# Nanobody changes against an anti-sigma factor antagonist

The target was an anti-sigma factor antagonist from Spirochaetales, possibly a single domain of the protein.

Target sequence: MELKIRKQGEIYIIDVSGDMDLYNTNQLKELFMKMLAKNIERFIINLENVSYIDSSGVGTLINIFSTVKQKNLKFYLANVHGTTKKVLELTKLMGFFPIAPSVEEALGAMQ

Starting nanobody, numbered sequentially along the chain: DVQLQASGGGSVQAGGSLRLSCVASQNIVGRFIWGWYRQVPGSQRERVALIVADFIEYAGSVEGRFTISRDNAKNSIYLQMNNLKPEDSAVYYCRAFLRRDYWGQGTQVTVSS

Here is the predicted structure of the unmutated complex.
Amino acid sequence: MELKIRKQGEIYIIDVSGDMDLYNTNQLKELFMKMLAKNIERFIINLENVSYIDSSGVGTLINIFSTVKQKNLKFYLANVHGTTKKVLELTKLMGFFPIAPSVEEALGAMQ
Amino acid sequence: DVQLQASGGGSVQAGGSLRLSCVASQNIVGRFIWGWYRQVPGSQRERVALIVADFIEYAGSVEGRFTISRDNAKNSIYLQMNNLKPEDSAVYYCRAFLRRDYWGQGTQVTVSS
Repeated sequence: MELKIRKQGEIYIIDVSGDMDLYNTNQLKELFMKMLAKNIERFIINLENVSYIDSSGVGTLINIFSTVKQKNLKFYLANVHGTTKKVLELTKLMGFFPIAPSVEEALGAMQ
Repeated sequence: DVQLQASGGGSVQAGGSLRLSCVASQNIVGRFIWGWYRQVPGSQRERVALIVADFIEYAGSVEGRFTISRDNAKNSIYLQMNNLKPEDSAVYYCRAFLRRDYWGQGTQVTVSS
């Protein structure tokens, strides 16, 4: 798993690349917690380059969004596709997350 | 390939309890997404419980009465069903999924008034 942070105004974009699984998904959670400690309040998780996700990966996204929601912060998933989309559809979690088709659309929704 | 064996169904009076078990043929319990589903003849299967890592969700009709759990050491998922009602009568199926869908063969639960 590779993680890149981009900033657009006060909105932070986390670009996730590779697999989101039991062995690596804690990296994303740790990065998110560090960003919260720096008082970041607007997050986009870009899933464009995610090739595989398991139950631990989905669980991490649920945990992050639940934390954001509890703290009344702003959050979007962007570019939900492929295996990630299939898993979210089969679990009926597509409606659980705020999802945008692209990072650009997620940025627009958070302005 | 993964095979799921569901068991623990039976007949019980209203207010009673049953514990369903689903045993996987491989040690996959911690990685897969798991659900318990039920079906009455002529209806679609409905999900009654979902477990994703530490996240658990129940159908509103069973919340507070049913508990899903897992035991990785036994390759097993469970459904504890308490305070059973006649409307809980159905065939219960366990489901494991990630890239592929795996279903147990079903176990009948019958609740008498």

Every structure and outcome described here was computed, and no statement about binding rests on an experiment.

## Trial 1

The variant p.Phe55Leu + p.Phe97Asn came out far behind the starting design in the prediction. The binder's Phe55, in CDR2, had rested against target Ile62, and its Phe97, in CDR3, against target Leu90 and Thr91. The variant could not be placed reliably. Shrinking one nonpolar side chain and making another polar may have weakened both patches, but their effects could not be separated.

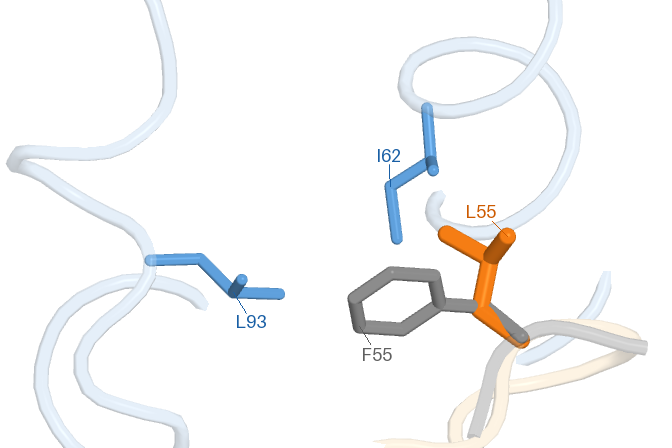
Binder p.Phe55Leu overlaid on the earlier pose near target Ile62 and Leu93, with the old side chain gray, the new one orange and target residues blue. Each close-up shows one of several predicted models, with close polar atoms joined by dashes; the text counts only contacts that most of the models share.

## Trial 2

With p.Arg99Glu, the design came out ahead in the prediction and became the parent sequence. In CDR3, Arg99 had lain against target Tyr52 and hydrogen-bonded through its backbone to target Lys86. Glu99 only grazed Tyr52, while the binder's Arg31 gained a hydrogen bond to that tyrosine. Removing one long, positive side chain may have made room for the other.

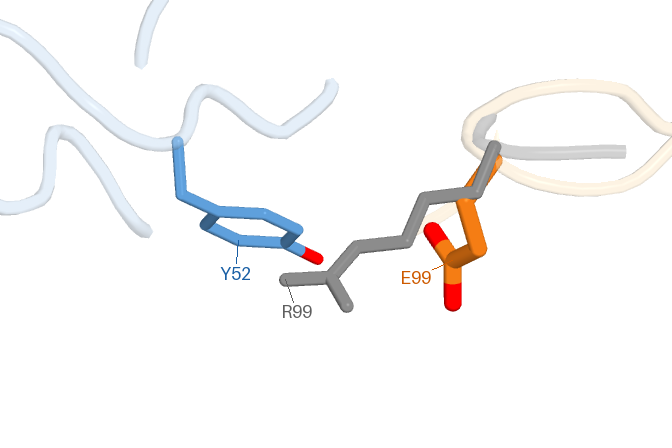
Binder p.Arg99Glu beside target Tyr52.

## Trial 3

The change p.Arg31Gln fell far behind the parent sequence in the prediction. Arg31, in CDR1, had hydrogen-bonded to target Tyr52 and, through its backbone, to target Ser55. With glutamine, no dependable pose emerged. Glutamine can donate hydrogen bonds, but it lacks arginine's reach and charge, either of which may have mattered.

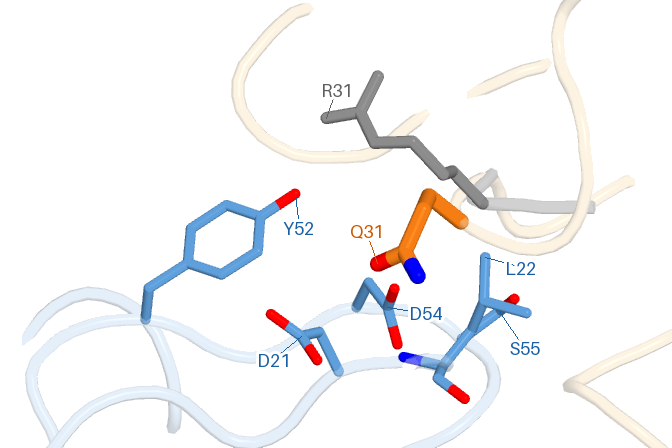
Binder p.Arg31Gln overlaid on the earlier pose near target Tyr52, Asp54 and Ser55.

## Trial 4

Together, p.Leu98Ser + p.Glu99Val came out far behind in the prediction. The binder's Leu98 had leaned on target Asp54, whereas the smaller Ser98 only brushed target Tyr52 and Val87. Val99 settled against Tyr52, and the binder's Arg31 lost its hydrogen bond there. Lost bulk at 98 and competition for Tyr52 were both plausible causes.

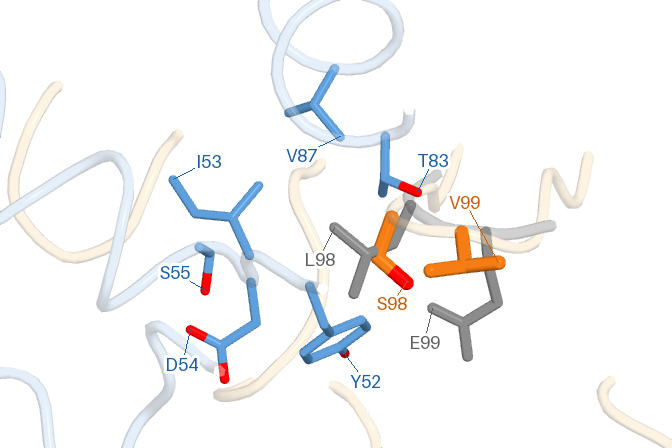
Binder p.Leu98Ser + p.Glu99Val near target Tyr52, Asp54 and Val87.

## Trial 5

The prediction put p.Phe55Glu far behind the parent sequence. The binder's Phe55 had covered target Ile62, and the glutamate variant had no trustworthy pose. A carboxylate is costly to strip of water and gains little from an isoleucine, so this helical patch probably needed a nonpolar partner.

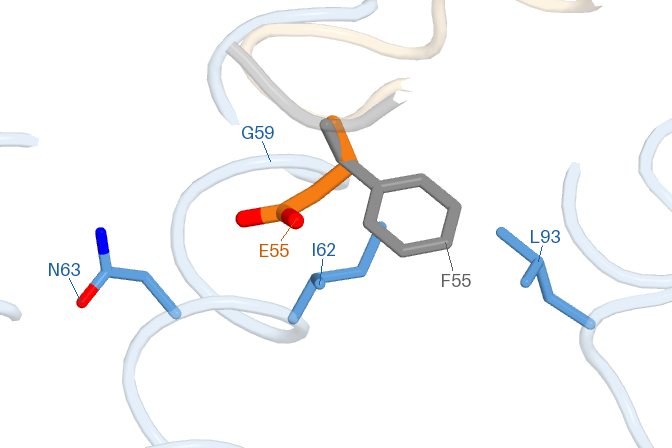
Binder p.Phe55Glu overlaid on the earlier pose near target Gly59, Ile62, Asn63 and Leu93.

## Trial 6

Combining p.Arg31Thr + p.Phe55Trp left the design far behind in the prediction. Its placement became uncertain, so neither the bonds from Arg31 to target Tyr52 and Ser55 nor the contact from Phe55 to target Ile62 had a clear counterpart. Tryptophan kept an aromatic ring, but losing Arg31 had already been costly by itself, so the larger ring could not be judged.

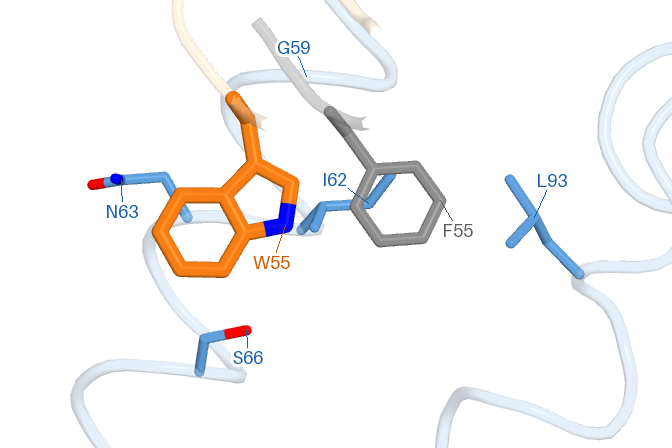
Binder p.Phe55Trp near target Gly59, Ile62, Asn63, Ser66 and Leu93.

## Trial 7

For p.Gly30Thr, the prediction came out about level, and the parent sequence was kept. In CDR1, the binder's Gly30 and its replacement both hydrogen-bonded to target Ser55 through the backbone. Such a bond needs no particular side chain, which may explain the tolerance.

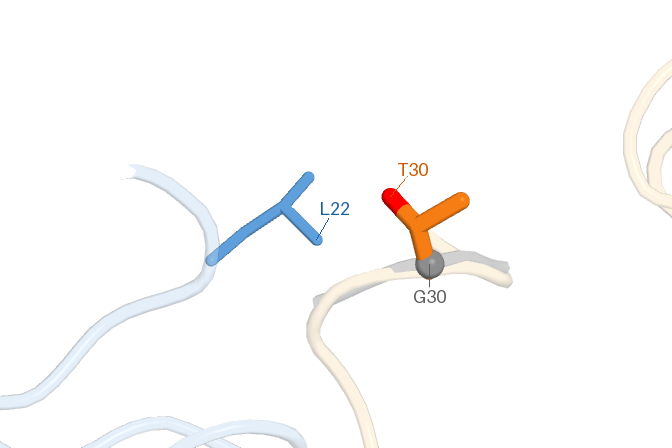
Binder p.Gly30Thr near target Leu22.

## Trial 8

The change p.Phe97Met came out far ahead in the prediction and joined Glu99 in the parent sequence. Like phenylalanine, Met97 nestled against target Leu90 and Thr91. The gains appeared elsewhere: binder Ile33 met target Val58, binder Leu50 met target Leu93, and binder Asp101 met target Leu90. A flexible nonpolar chain in place of a rigid ring may have let the surfaces fit more closely.

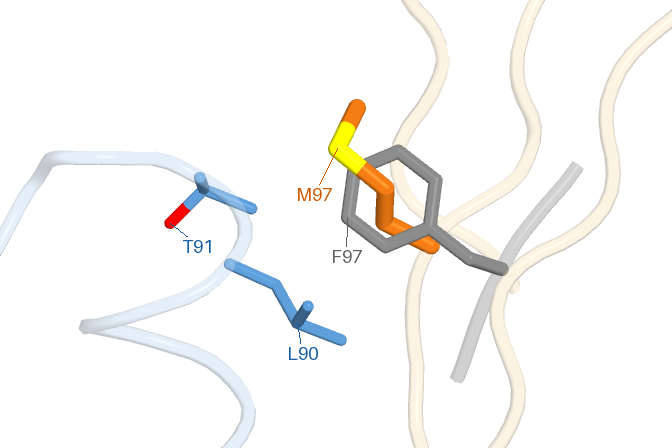
Binder p.Phe97Met beside target Leu90 and Thr91.

## Trial 9

Introducing p.Arg95Leu put the design far behind in the prediction. The binder's Arg95, at the base of CDR3, had only skimmed target Leu90, yet the leucine variant gave no reliable pose. So light a contact did not explain the loss. The arginine may have supported the loop's shape.

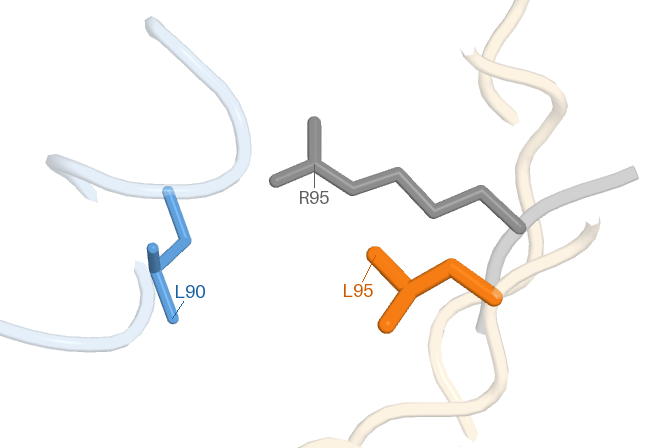
Binder p.Arg95Leu near target Leu90.

## Trial 10

In the prediction, p.Arg31Ser came out behind the parent sequence. The binder's Ser31 kept the backbone hydrogen bonding to target Ser55 but lost the bond to target Tyr52. This suggested that arginine's side chain added something beyond the backbone's grip. The setback was milder than with glutamine, although the parent had since gained Met97.

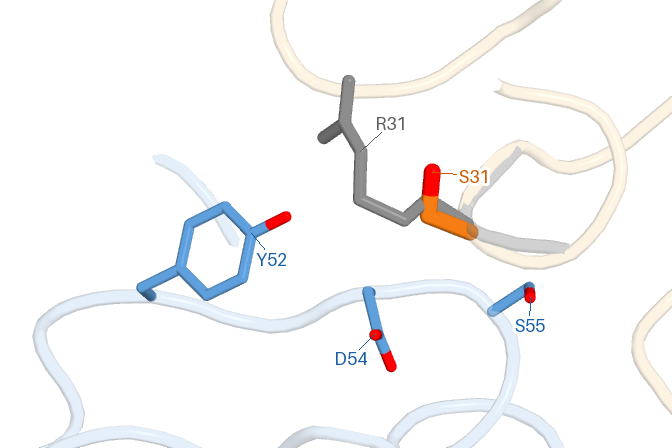
Binder p.Arg31Ser near target Tyr52, Asp54 and Ser55.

## Trial 11

The pair p.Arg31Met + p.Ala53Asn finished far behind in the prediction. No convincing pose was found. Methionine could not be expected to replace the hydrogen bond from Arg31 to target Tyr52. The binder's Ala53, in CDR2, had lightly touched target Ser55, Ser56 and Gly59, where asparagine might have been crowded, but neither change was tested alone.

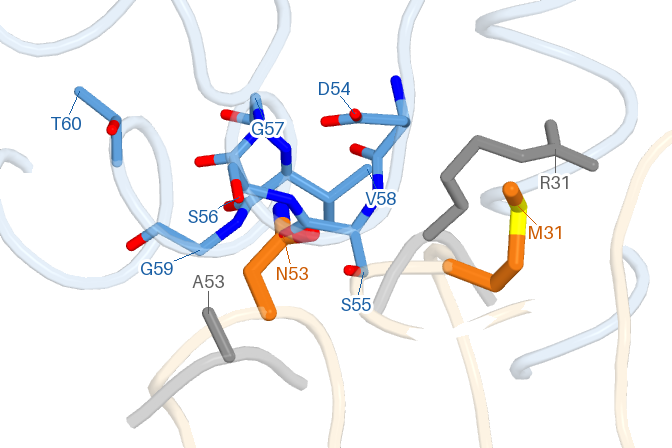
Binder p.Arg31Met + p.Ala53Asn overlaid on the earlier pose near target Asp54, Ser55, Ser56 and Gly59.

## Trial 12

With p.Met97Asn, the design dropped far behind in the prediction. The binder's Met97 had fitted against target Leu90 and Thr91, and the variant could not be positioned with confidence. Phenylalanine and methionine had both supported a pose, whereas asparagine had not, here or in trial 1. The site therefore appeared to need a sizeable nonpolar side chain.

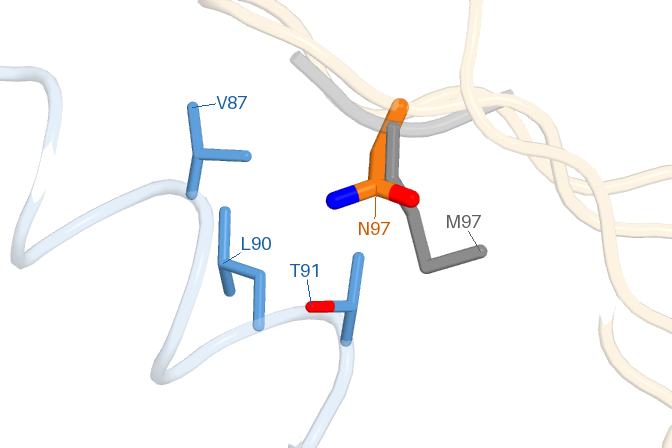
Binder p.Met97Asn near target Val87, Leu90 and Thr91.

## Trial 13

The variant p.Gly30Leu + p.Arg100Asn came out ahead in the prediction, and both changes entered the parent sequence. Leu30 gave up glycine's backbone bond to target Ser55 and only grazed Ser55 and Ser56. In CDR3, Arg100 had made no lasting target contact, while Asn100 brushed target Leu90.

The binder's Ala53 gained a backbone hydrogen bond to Ser55, and its Arg31 lost one while keeping its backbone-to-backbone bond. This rearrangement may have helped, but neither change could be credited separately.

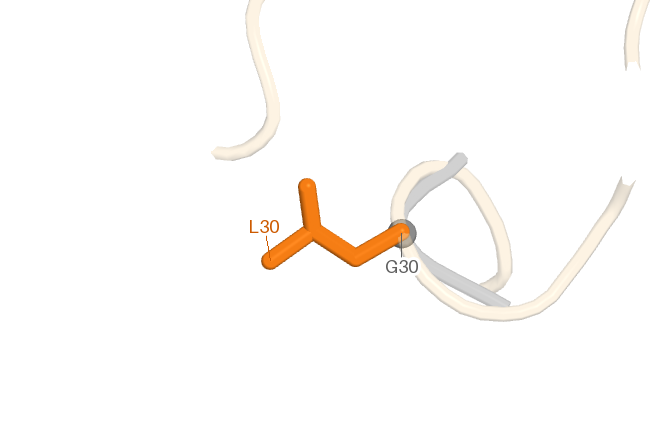
Binder p.Gly30Leu, with no target residue close enough to be drawn.

## Trial 14

The change p.Glu99Gln came out roughly even in the prediction and was not kept. In the parent sequence, the binder's Glu99 now hydrogen-bonded through its backbone to target Lys86. Gln99 instead lay against target Tyr52 and Thr83. A neutral amide served about as well, suggesting that the gain in trial 2 owed more to removing arginine than to adding negative charge.

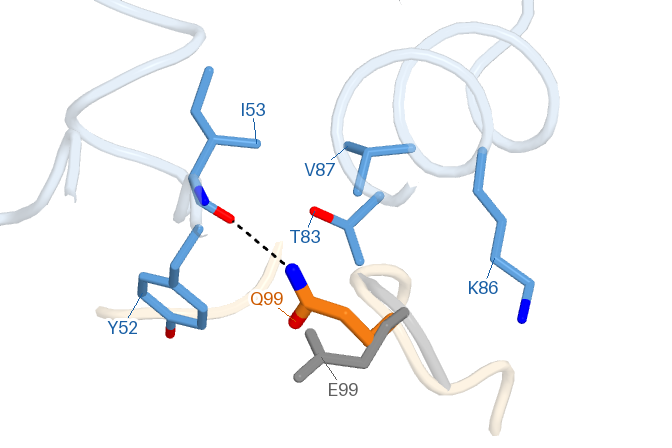
Binder p.Glu99Gln near target Tyr52, Thr83 and Lys86.

## Trial 15

The prediction placed p.Phe32Ser behind the parent sequence. In CDR1, both residues hydrogen-bonded through the backbone to target Ser55, and the binder's Glu99 gained contact with target Tyr52. The contacts offered no clear explanation, though the ring may have braced the loop from within.

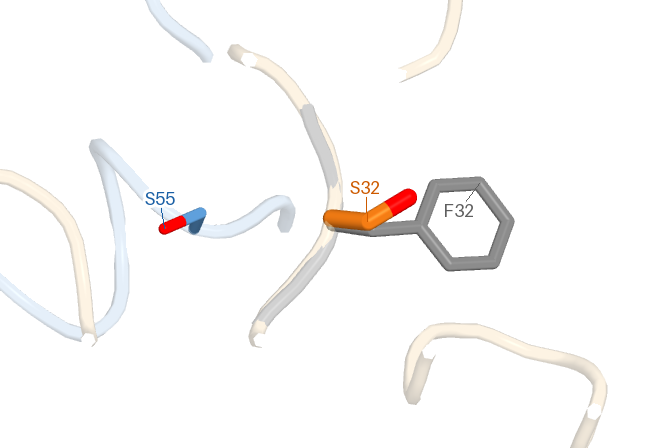
Binder p.Phe32Ser beside target Ser55.

## Trial 16

Paired, p.Phe55Thr + p.Leu98Ile came out far behind in the prediction. The binder's Phe55 had lain against target Ile62 and its Leu98 against target Asp54, but the variant's pose was unresolved. Threonine offers much less nonpolar surface, and isoleucine branches closer to the backbone than leucine. Either could have disturbed the fit.

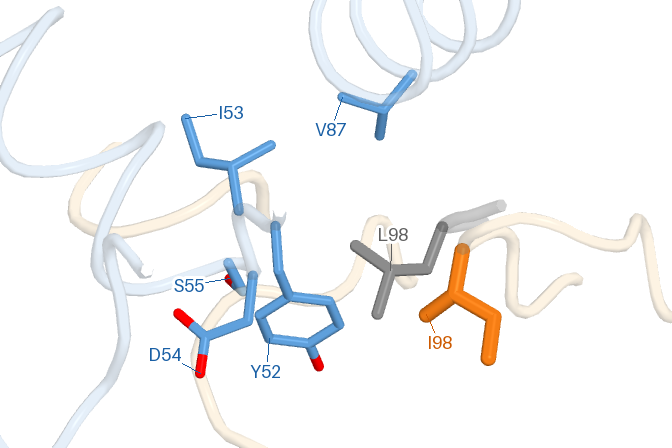
Binder p.Leu98Ile overlaid on the earlier pose near target Tyr52, Asp54, Ser55 and Val87.

## The best design

The best design came from trial 13 and carried p.Gly30Leu + p.Phe97Met + p.Arg99Glu + p.Arg100Asn. It came out far ahead of the start in the prediction, with a confidently modelled interface.

Final nanobody: DVQLQASGGGSVQAGGSLRLSCVASQNIVLRFIWGWYRQVPGSQRERVALIVADFIEYAGSVEGRFTISRDNAKNSIYLQMNNLKPEDSAVYYCRAMLENDYWGQGTQVTVSS

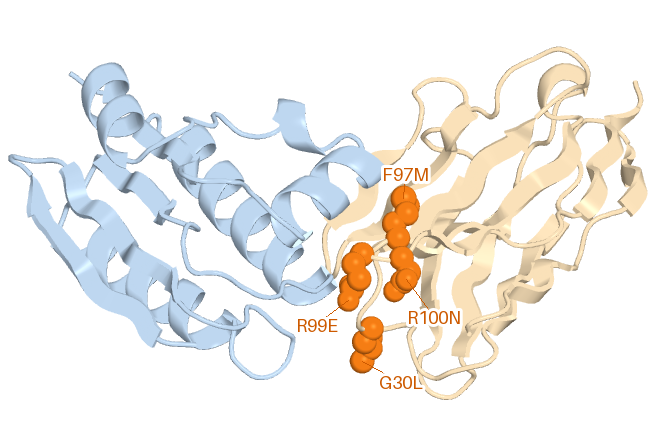
The whole final complex, with the target pale blue, the binder pale orange and side chains that differ from the start as orange spheres.

## What this target wants from a binder

The predictions favored nonpolar cover for the target's helical surface. Binder Met97 met target Thr91 and did much better than phenylalanine or asparagine. Binder Phe55 met target Ile62, and every variant lacking it fell far behind, although only glutamate was tested alone. Binder Ile33, Leu50 and Val52, never varied, extended this cover across target Val58, Ile62, Thr91 and Leu93.

Among polar contacts, the predictions favored arginine at binder position 31, reaching target Tyr52, and backbone hydrogen bonds from binder residues 31, 32 and 53 to target Ser55. The untested framework residue Arg47 bonded to the backbone of target Thr91. Binder position 99 favored glutamate over arginine, with glutamine about equal to glutamate. Position 30 was permissive, and its leucine helped only as far as the pairing with Asn100 could show.

The predictions argued against glutamate at binder position 55, asparagine at 97 and replacement of Arg31. They also favored keeping Phe32 and Arg95, whose side chains mattered more than their contacts suggested, and more tentatively Ala53 and Leu98, which were changed only in pairs.